A phenylalanine sat amid the helices of this site, with oily side chains and a few arginines nearby. It belonged to our target, a PadR family transcriptional regulator from a Candidatus Bathyarchaeota archaeon.

The target sequence, possibly one domain of the protein: MSENTHSELRRRFVRSFLDLIVLRMLLDEPLWGYRIMSRMMEAYGIKVGPPVIYPLLESLESEGLLECNEIYEGKRKRKVYNTTPLGVEKIKQFADVLGEFSGSV

The starting design, a 79-residue minibinder: DEEEEEEEEEEEEEEIEEKAEKIAKKLAKLFVKLFAEDEDEEDKEEAIEAMTASFYKFFRDIFRFAASQERRARLRRLQ

Modelled complex:
């Protein structure tokens, strides 16, 4: 029961901040969708599958927060995403909002 | 000047860690209240600790990044 509760709470955390988590992660290195999902499992212990991650990536790209490039791994082409300067600005805006909440009380 | 800059970075890191911890604990308590209210008090305390750790790591990383960007921008303006 408590293990199920912890898993649900962690899942809600990830879903609440998913776009920002992805934007921050893709500043460190460009990644493709499967690699992003793998990193989510490693970092947070939560499976975030293709029906969630790929629409998010497309949405962030359409907003200009991510950009997509094609690279080759051997003969395979992969779409790799990285965070843009606009994405950096969004992270900084989030940090400002968080900072305001730390000062309350 | 380099020694003073290192001391400023150490103080900034301490402030970042304190902010991240305070916010992480506040949000963890809120999440448990909103989504796990029916659990035993012992289970709630465990959930708060686990959630605090998750929130702390993420918020600390966000604050570190923002501080790094602000420091670079400030240095450019002084030049």
């Amino acid at each position: 029961m408590s293990e199920n509760t912890h898993s649900e709470l962690r899942r809600r955390f990830v879903r609440s901040f998913l776009d920002l988590i992805v934007l921050r992660m893709l500043l460190d290195e460009p990644l493709w969708g499967y690699r992003i999902m793998s990193r989510m499992m490693e970092a947070y212990g939560i499976k975030v599958g293709p029906p969630v991650i790929y629409p998010l990536l497309e949405s962030l790209e359409s907003e200009g927060l991510l950009e997509c490039n094609e690279i080759y791994e051997g003969k395979r082409k992969r779409k790799v995403y990285n965070t843009t300067p606009l994405g950096v600005e969004k992270i900084k805006q989030f940090a400002d909002v968080l900072g305001e909440f730390s000062g309350s009380v | 000047d380099e020694e003073e800059e290192e001391e400023e970075e150490e103080e900034e890191e301490e402030e970042i860690e304190e902010k991240a911890e305070k916010i992480a604990k506040k949000l963890a308590k809120l999440f448990v209240k909103l989504f796990a209210e029916d659990e035993d008090e012992e289970d709630k305390e465990e959930a708060i600790e686990a959630m605090t750790a998750s929130f702390y790591k993420f918020f600390r990383d966000i604050f570190r990044f923002a501080a790094s960007q602000e420091r670079r921008a400030r240095l450019r303006r002084l030049q």

Every structure and outcome here came from computation, and nothing was measured in a laboratory. Each round altered the current lead, the best binder so far, and was compared with it.

## Round 1: Position 23

Changing isoleucine 23 to alanine, in the binder's first helix, was predicted to be beneficial. Alanine still touched target Leu98 and Ser102, while binder Lys26 gained a hydrogen bond to target Ser104 and binder Met51 lost some contacts. Perhaps the smaller side chain let the helix settle more comfortably. This became the current lead.

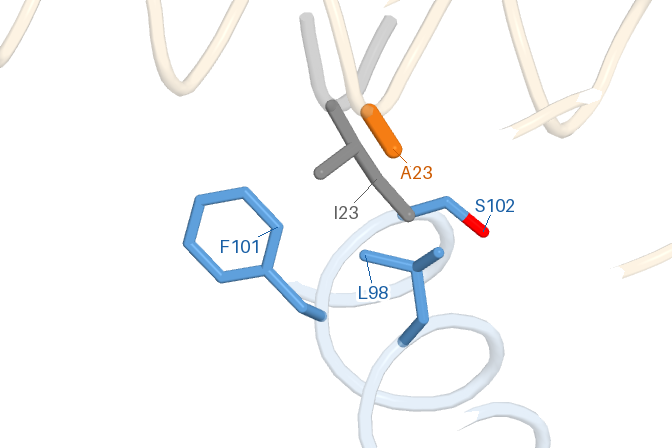
Isoleucine 23 to alanine near target Leu98, Phe101 and Ser102, with the old side chain gray, the new one orange and target residues blue. Dashes in these pictures mark polar contacts in a single prediction; some don't hold up in repeat predictions, and the text doesn't count them.

## Round 2: Positions 46, 58 and 59

With glutamate 46 to phenylalanine, phenylalanine 58 to leucine and phenylalanine 59 to tyrosine, all in the second helix, computed binding fell sharply. The variant could not be placed reliably. In the lead, binder Phe58 lay among target Phe17, Leu20, Ile21, Tyr44 and Phe94, and binder Phe59 against Phe17 and Leu98. Less bulk or an added hydroxyl may have disturbed this oily cluster.

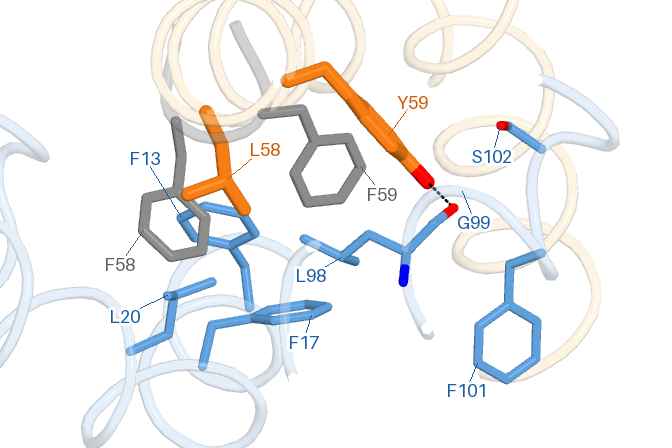
Phenylalanine 58 to leucine and phenylalanine 59 to tyrosine, near target Phe17, Leu20 and Leu98.

## Round 3: Positions 43, 58 and 59

Aspartate 43 to glutamate, phenylalanine 58 to alanine and phenylalanine 59 to tryptophan were together predicted to be strongly deleterious. Again, no dependable complex emerged. Binder Asp43, also in the second helix, had hydrogen-bonded to the backbone of target Met1. Alanine probably left a hollow that the neighboring tryptophan could not fill, though no single cause was isolated.

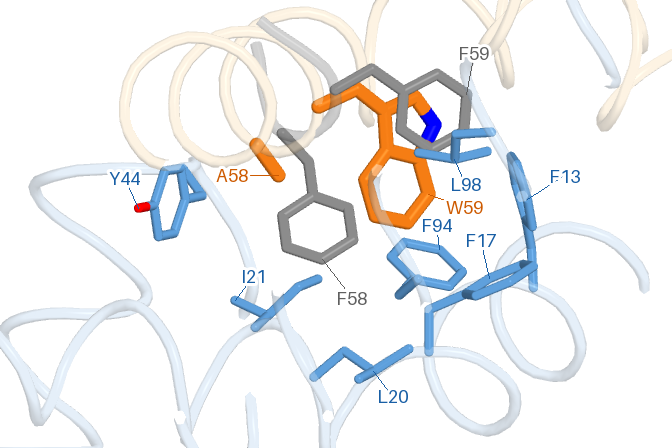
Phenylalanine 58 to alanine and phenylalanine 59 to tryptophan, near target Phe17, Ile21 and Phe94.

## Round 4: Position 58

Phenylalanine 58 to valine, on its own, sent computed binding far down. Valine kept target Ile21 and Tyr44 and picked up Phe13, but lost Phe17, Leu20 and Phe94. Being hydrophobic was apparently not enough: this pocket seemed to need the ring's reach and breadth.

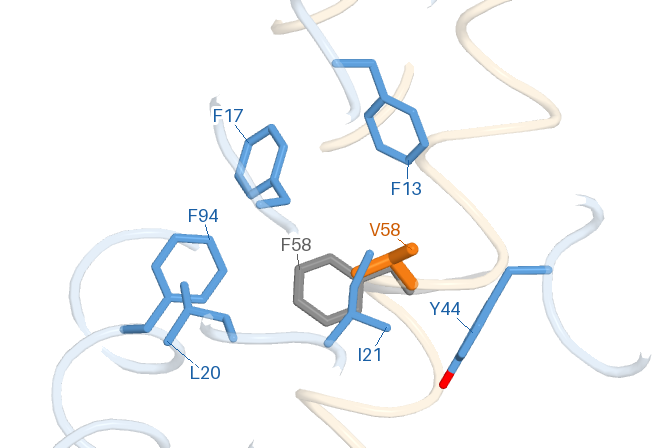
Phenylalanine 58 to valine, among target Phe13, Phe17, Leu20, Ile21, Tyr44 and Phe94.

## Round 5: Positions 22, 27 and 55

Lysine 22 to leucine, leucine 27 to isoleucine and phenylalanine 55 to methionine raised computed binding. In the binder's first helix, Leu22 rested against target Ser102, which lysine had only grazed, while Ile27 kept target Phe101 but lost Phe17. In the second, binder Met55 retained target Phe13. A snugger fit near the target's C terminus may have helped, but the credit belonged to the set, which became the current lead.

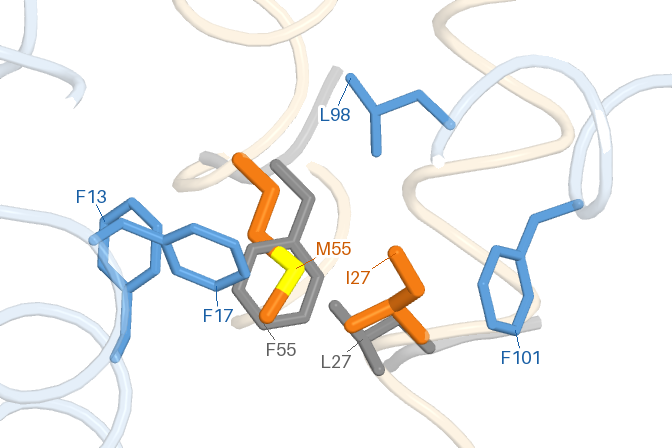
Leucine 27 to isoleucine and phenylalanine 55 to methionine, near target Phe13, Phe17 and Phe101.

## Round 6: Positions 31, 36 and 63

Computed binding dropped steeply with phenylalanine 31 to leucine, alanine 36 to aspartate and phenylalanine 63 to aspartate, leaving no trustworthy complex. Binder Phe31, in the first helix, had covered target Arg12, Phe13 and Phe17. The binder's loop residue Ala36 had met target Leu9, and its second-helix Phe63 had met Leu98 and Gly99. Charges against such nonpolar surfaces were probably costly, as losing the rings may have been.

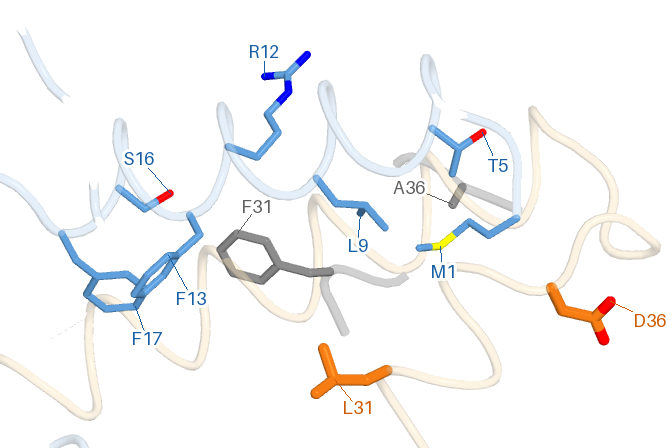
Phenylalanine 31 to leucine and alanine 36 to aspartate, laid onto the earlier design's pose near target Leu9, Arg12 and Phe13.

## Round 7: Positions 54, 58 and 61

Serine 54 to leucine, phenylalanine 58 to asparagine and aspartate 61 to tryptophan, along the second helix, were predicted to be highly deleterious. The binder's position became uncertain. Its Ser54 and Asp61 side chains had hydrogen-bonded to target Arg10 and Tyr44, respectively. Those polar groups were now gone, and a small amide was probably a poor match for the oily pocket at 58.

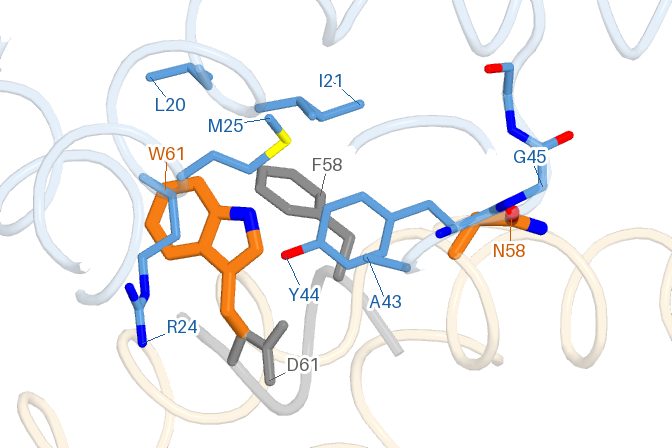
Phenylalanine 58 to asparagine and aspartate 61 to tryptophan, laid onto the earlier design's pose near target Ile21, Arg24 and Tyr44.

## Round 8: Positions 22, 55 and 58

Leucine 22 to methionine, methionine 55 to alanine and phenylalanine 58 to methionine lowered computed binding. The first two kept their target partners, Ser102 and Phe13. Binder Met58 reached target Phe17, Ile21 and Tyr44 but missed Leu20, Arg24 and Phe94, suggesting that a flexible chain only partly replaced the ring.

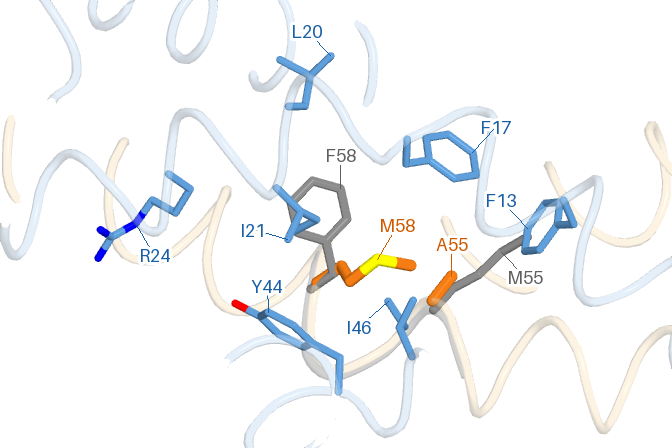
Phenylalanine 58 to methionine and methionine 55 to alanine, near target Phe13, Phe17, Ile21 and Tyr44.

## Round 9: Positions 19, 35 and 51

Lysine 19 to methionine, phenylalanine 35 to histidine and methionine 51 to leucine were jointly predicted to be beneficial. In the binder's first helix, Met19 stayed against target Ser102, and His35 added a hydrogen bond to target Arg12 that phenylalanine could not make. In the second, binder Leu51 spread from target Leu9 to Arg10 and Phe13 as well. Either gain could have contributed, and all three substitutions entered the current lead.

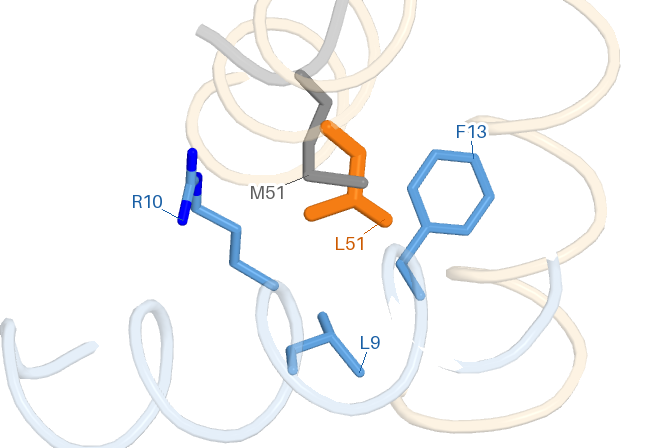
Methionine 51 to leucine, beside target Leu9, Arg10 and Phe13.

## Round 10: Position 47

Alanine 47 to leucine, in the second helix, was predicted to be neutral. Leucine leaned on target His6, which alanine had merely brushed, but binder His35, Leu51 and Ser54 each lost a contact. Gains and losses seemingly cancelled, so alanine stayed.

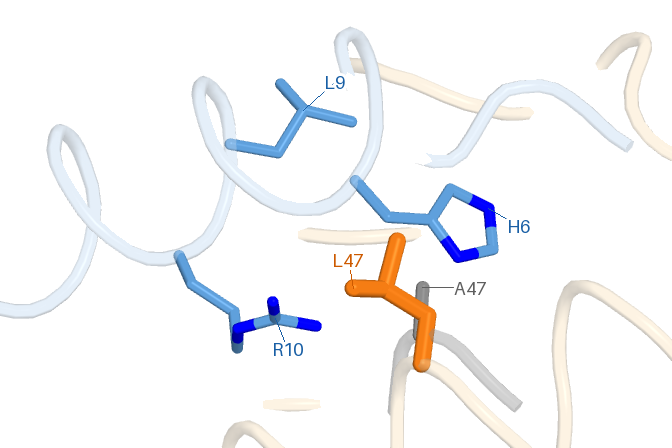
Alanine 47 to leucine, near target His6, Leu9 and Arg10.

## Round 11: Positions 18, 26 and 57

Computed binding was essentially unchanged by glutamate 18 to lysine, lysine 26 to arginine and lysine 57 to proline. In the binder's first helix, position 18 had no lasting target partner either way, while Arg26 added a hydrogen bond to the backbone of target Phe101. In the second, binder Pro57 and Asp61 lost their links to target Tyr44, perhaps offsetting that gain. None was carried forward.

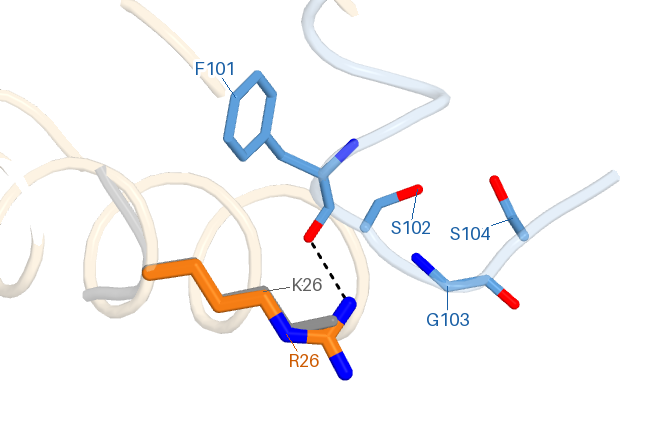
Lysine 26 to arginine, near target Phe101, Ser102, Gly103 and Ser104.

## Round 12: Positions 27, 31 and 61

Isoleucine 27 to valine, phenylalanine 31 to valine and aspartate 61 to glutamate brought a large fall in computed binding. Binder Val27 traded target Phe13 for Phe17. Binder Val31 gave up target Arg12 and Phe13 and scarcely reached Leu9. Binder Glu61 lost the hydrogen bond to target Tyr44, gaining a backbone one with Arg24. Uncovering target Phe13 was one plausible cause.

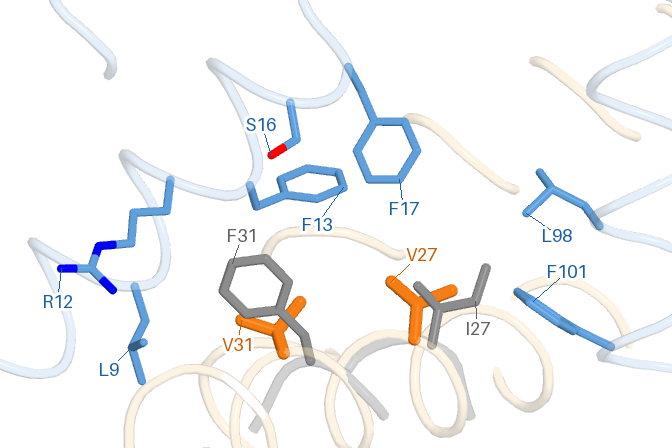
Isoleucine 27 to valine and phenylalanine 31 to valine, near target Leu9, Arg12, Phe13 and Phe101.

## Round 13: Positions 28, 39 and 61

The combination of alanine 28 to leucine, glutamate 39 to aspartate and aspartate 61 to lysine was predicted to be severely deleterious. Binder Leu28, in the first helix, gained firmer contact with target Phe13, and binder Lys61 formed a salt bridge with target Asp28. However, the binder's loop residue 39 left target Met1, and the hydrogen bonds to target Tyr44 and Arg12 disappeared. The contacts did not readily explain so large a drop.

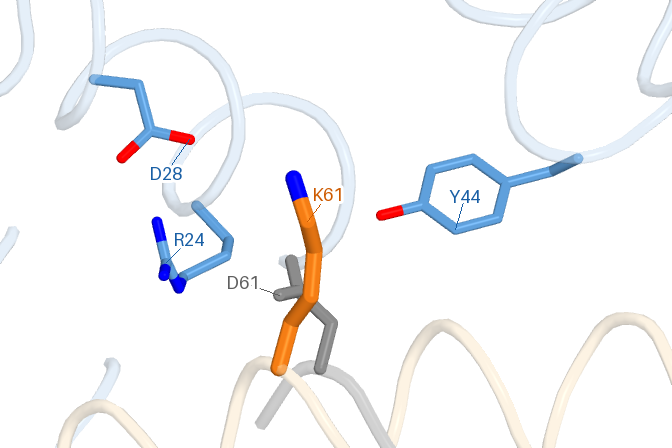
Aspartate 61 to lysine, near target Arg24, Asp28 and Tyr44.

## Round 14: Positions 51, 55 and 59

Computed binding went down heavily after leucine 51 to tyrosine, methionine 55 to leucine and phenylalanine 59 to glutamine. Binder Tyr51 lost target Leu9, binder Leu55 lost target Val14 and Ile21, and binder Gln59 lost target Phe17 and Phe94. The thinner hydrophobic contact along the second helix was a likely explanation.

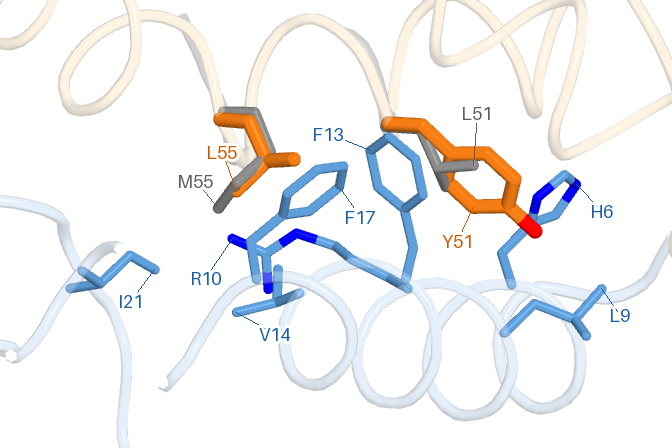
Methionine 55 to leucine and leucine 51 to tyrosine, near target Leu9, Phe13, Val14 and Ile21.

## Round 15: Position 62

Isoleucine 62 to valine, in the second helix, left computed binding about level. Valine lost target Arg24 but kept Phe94, Ala95 and Leu98, so the extra carbon seemed dispensable. The current lead retained isoleucine.

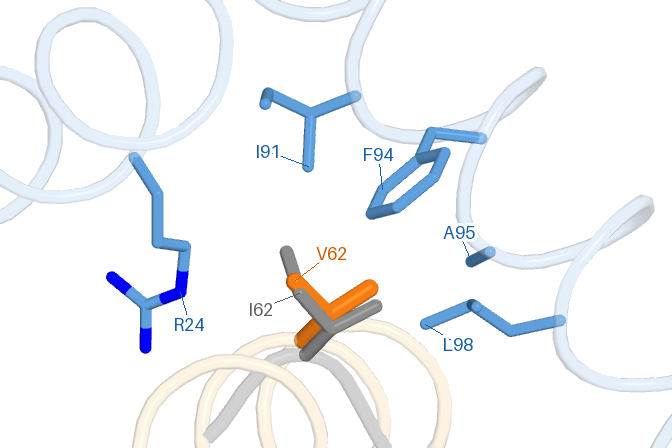
Isoleucine 62 to valine, near target Arg24, Phe94, Ala95 and Leu98.

## Round 16: Position 51

Leucine 51 to valine was predicted to be deleterious. Valine still met target Leu9 and Phe13 but lost Arg10. Removing one carbon mattered here, probably because the shorter side chain could not span the patch.

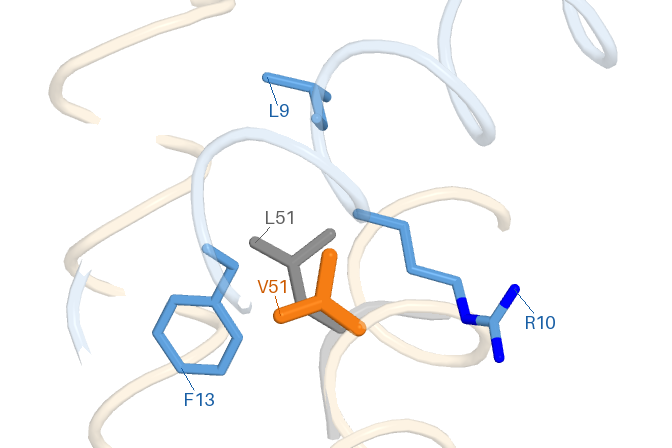
Leucine 51 to valine, beside target Leu9, Arg10 and Phe13.

## What the target asked for

The best design was the lead from round 9, carrying the substitutions of rounds 1, 5 and 9. Its predicted binding was far better than the start's, with a confidently modelled interface.

Its sequence: DEEEEEEEEEEEEEEIEEMAELAAKKIAKLFVKLHAEDEDEEDKEEAIEALTASMYKFFRDIFRFAASQERRARLRRLQ

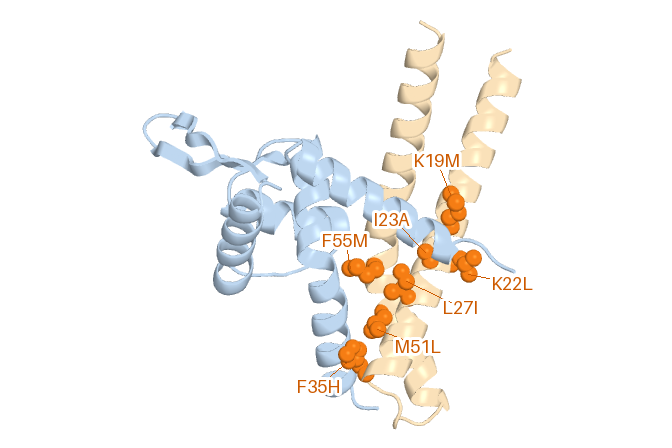
The whole final complex, with the target pale blue, the binder pale orange and side chains that differ from the start as orange spheres.

The predictions favored a hydrophobic face on the binder's second helix, centered on Phe58 in the pocket of target Leu20, Ile21, Tyr44 and Phe94. Every variant replacing that ring fared worse. Beside it, they favored leucine at 51 over valine, and accepted isoleucine or valine at 62. Binder Met55, Phe59 and Phe63 completed the face, although they were changed only in combinations.

On the binder's first helix, the predictions favored a small alanine at 23. With less certainty, they favored nonpolar residues at 19, 22 and 27 facing target Phe101 and Ser102, and phenylalanine at 31 over target Phe13. Binder His35 and Asp61 supplied hydrogen bonds to target Arg12 and Tyr44, also untested singly.

The changes to avoid, by these predictions, were shrinking binder residues 51 and 58, and probably removing the ring at 31 or placing polar groups at 58, 59 or 63.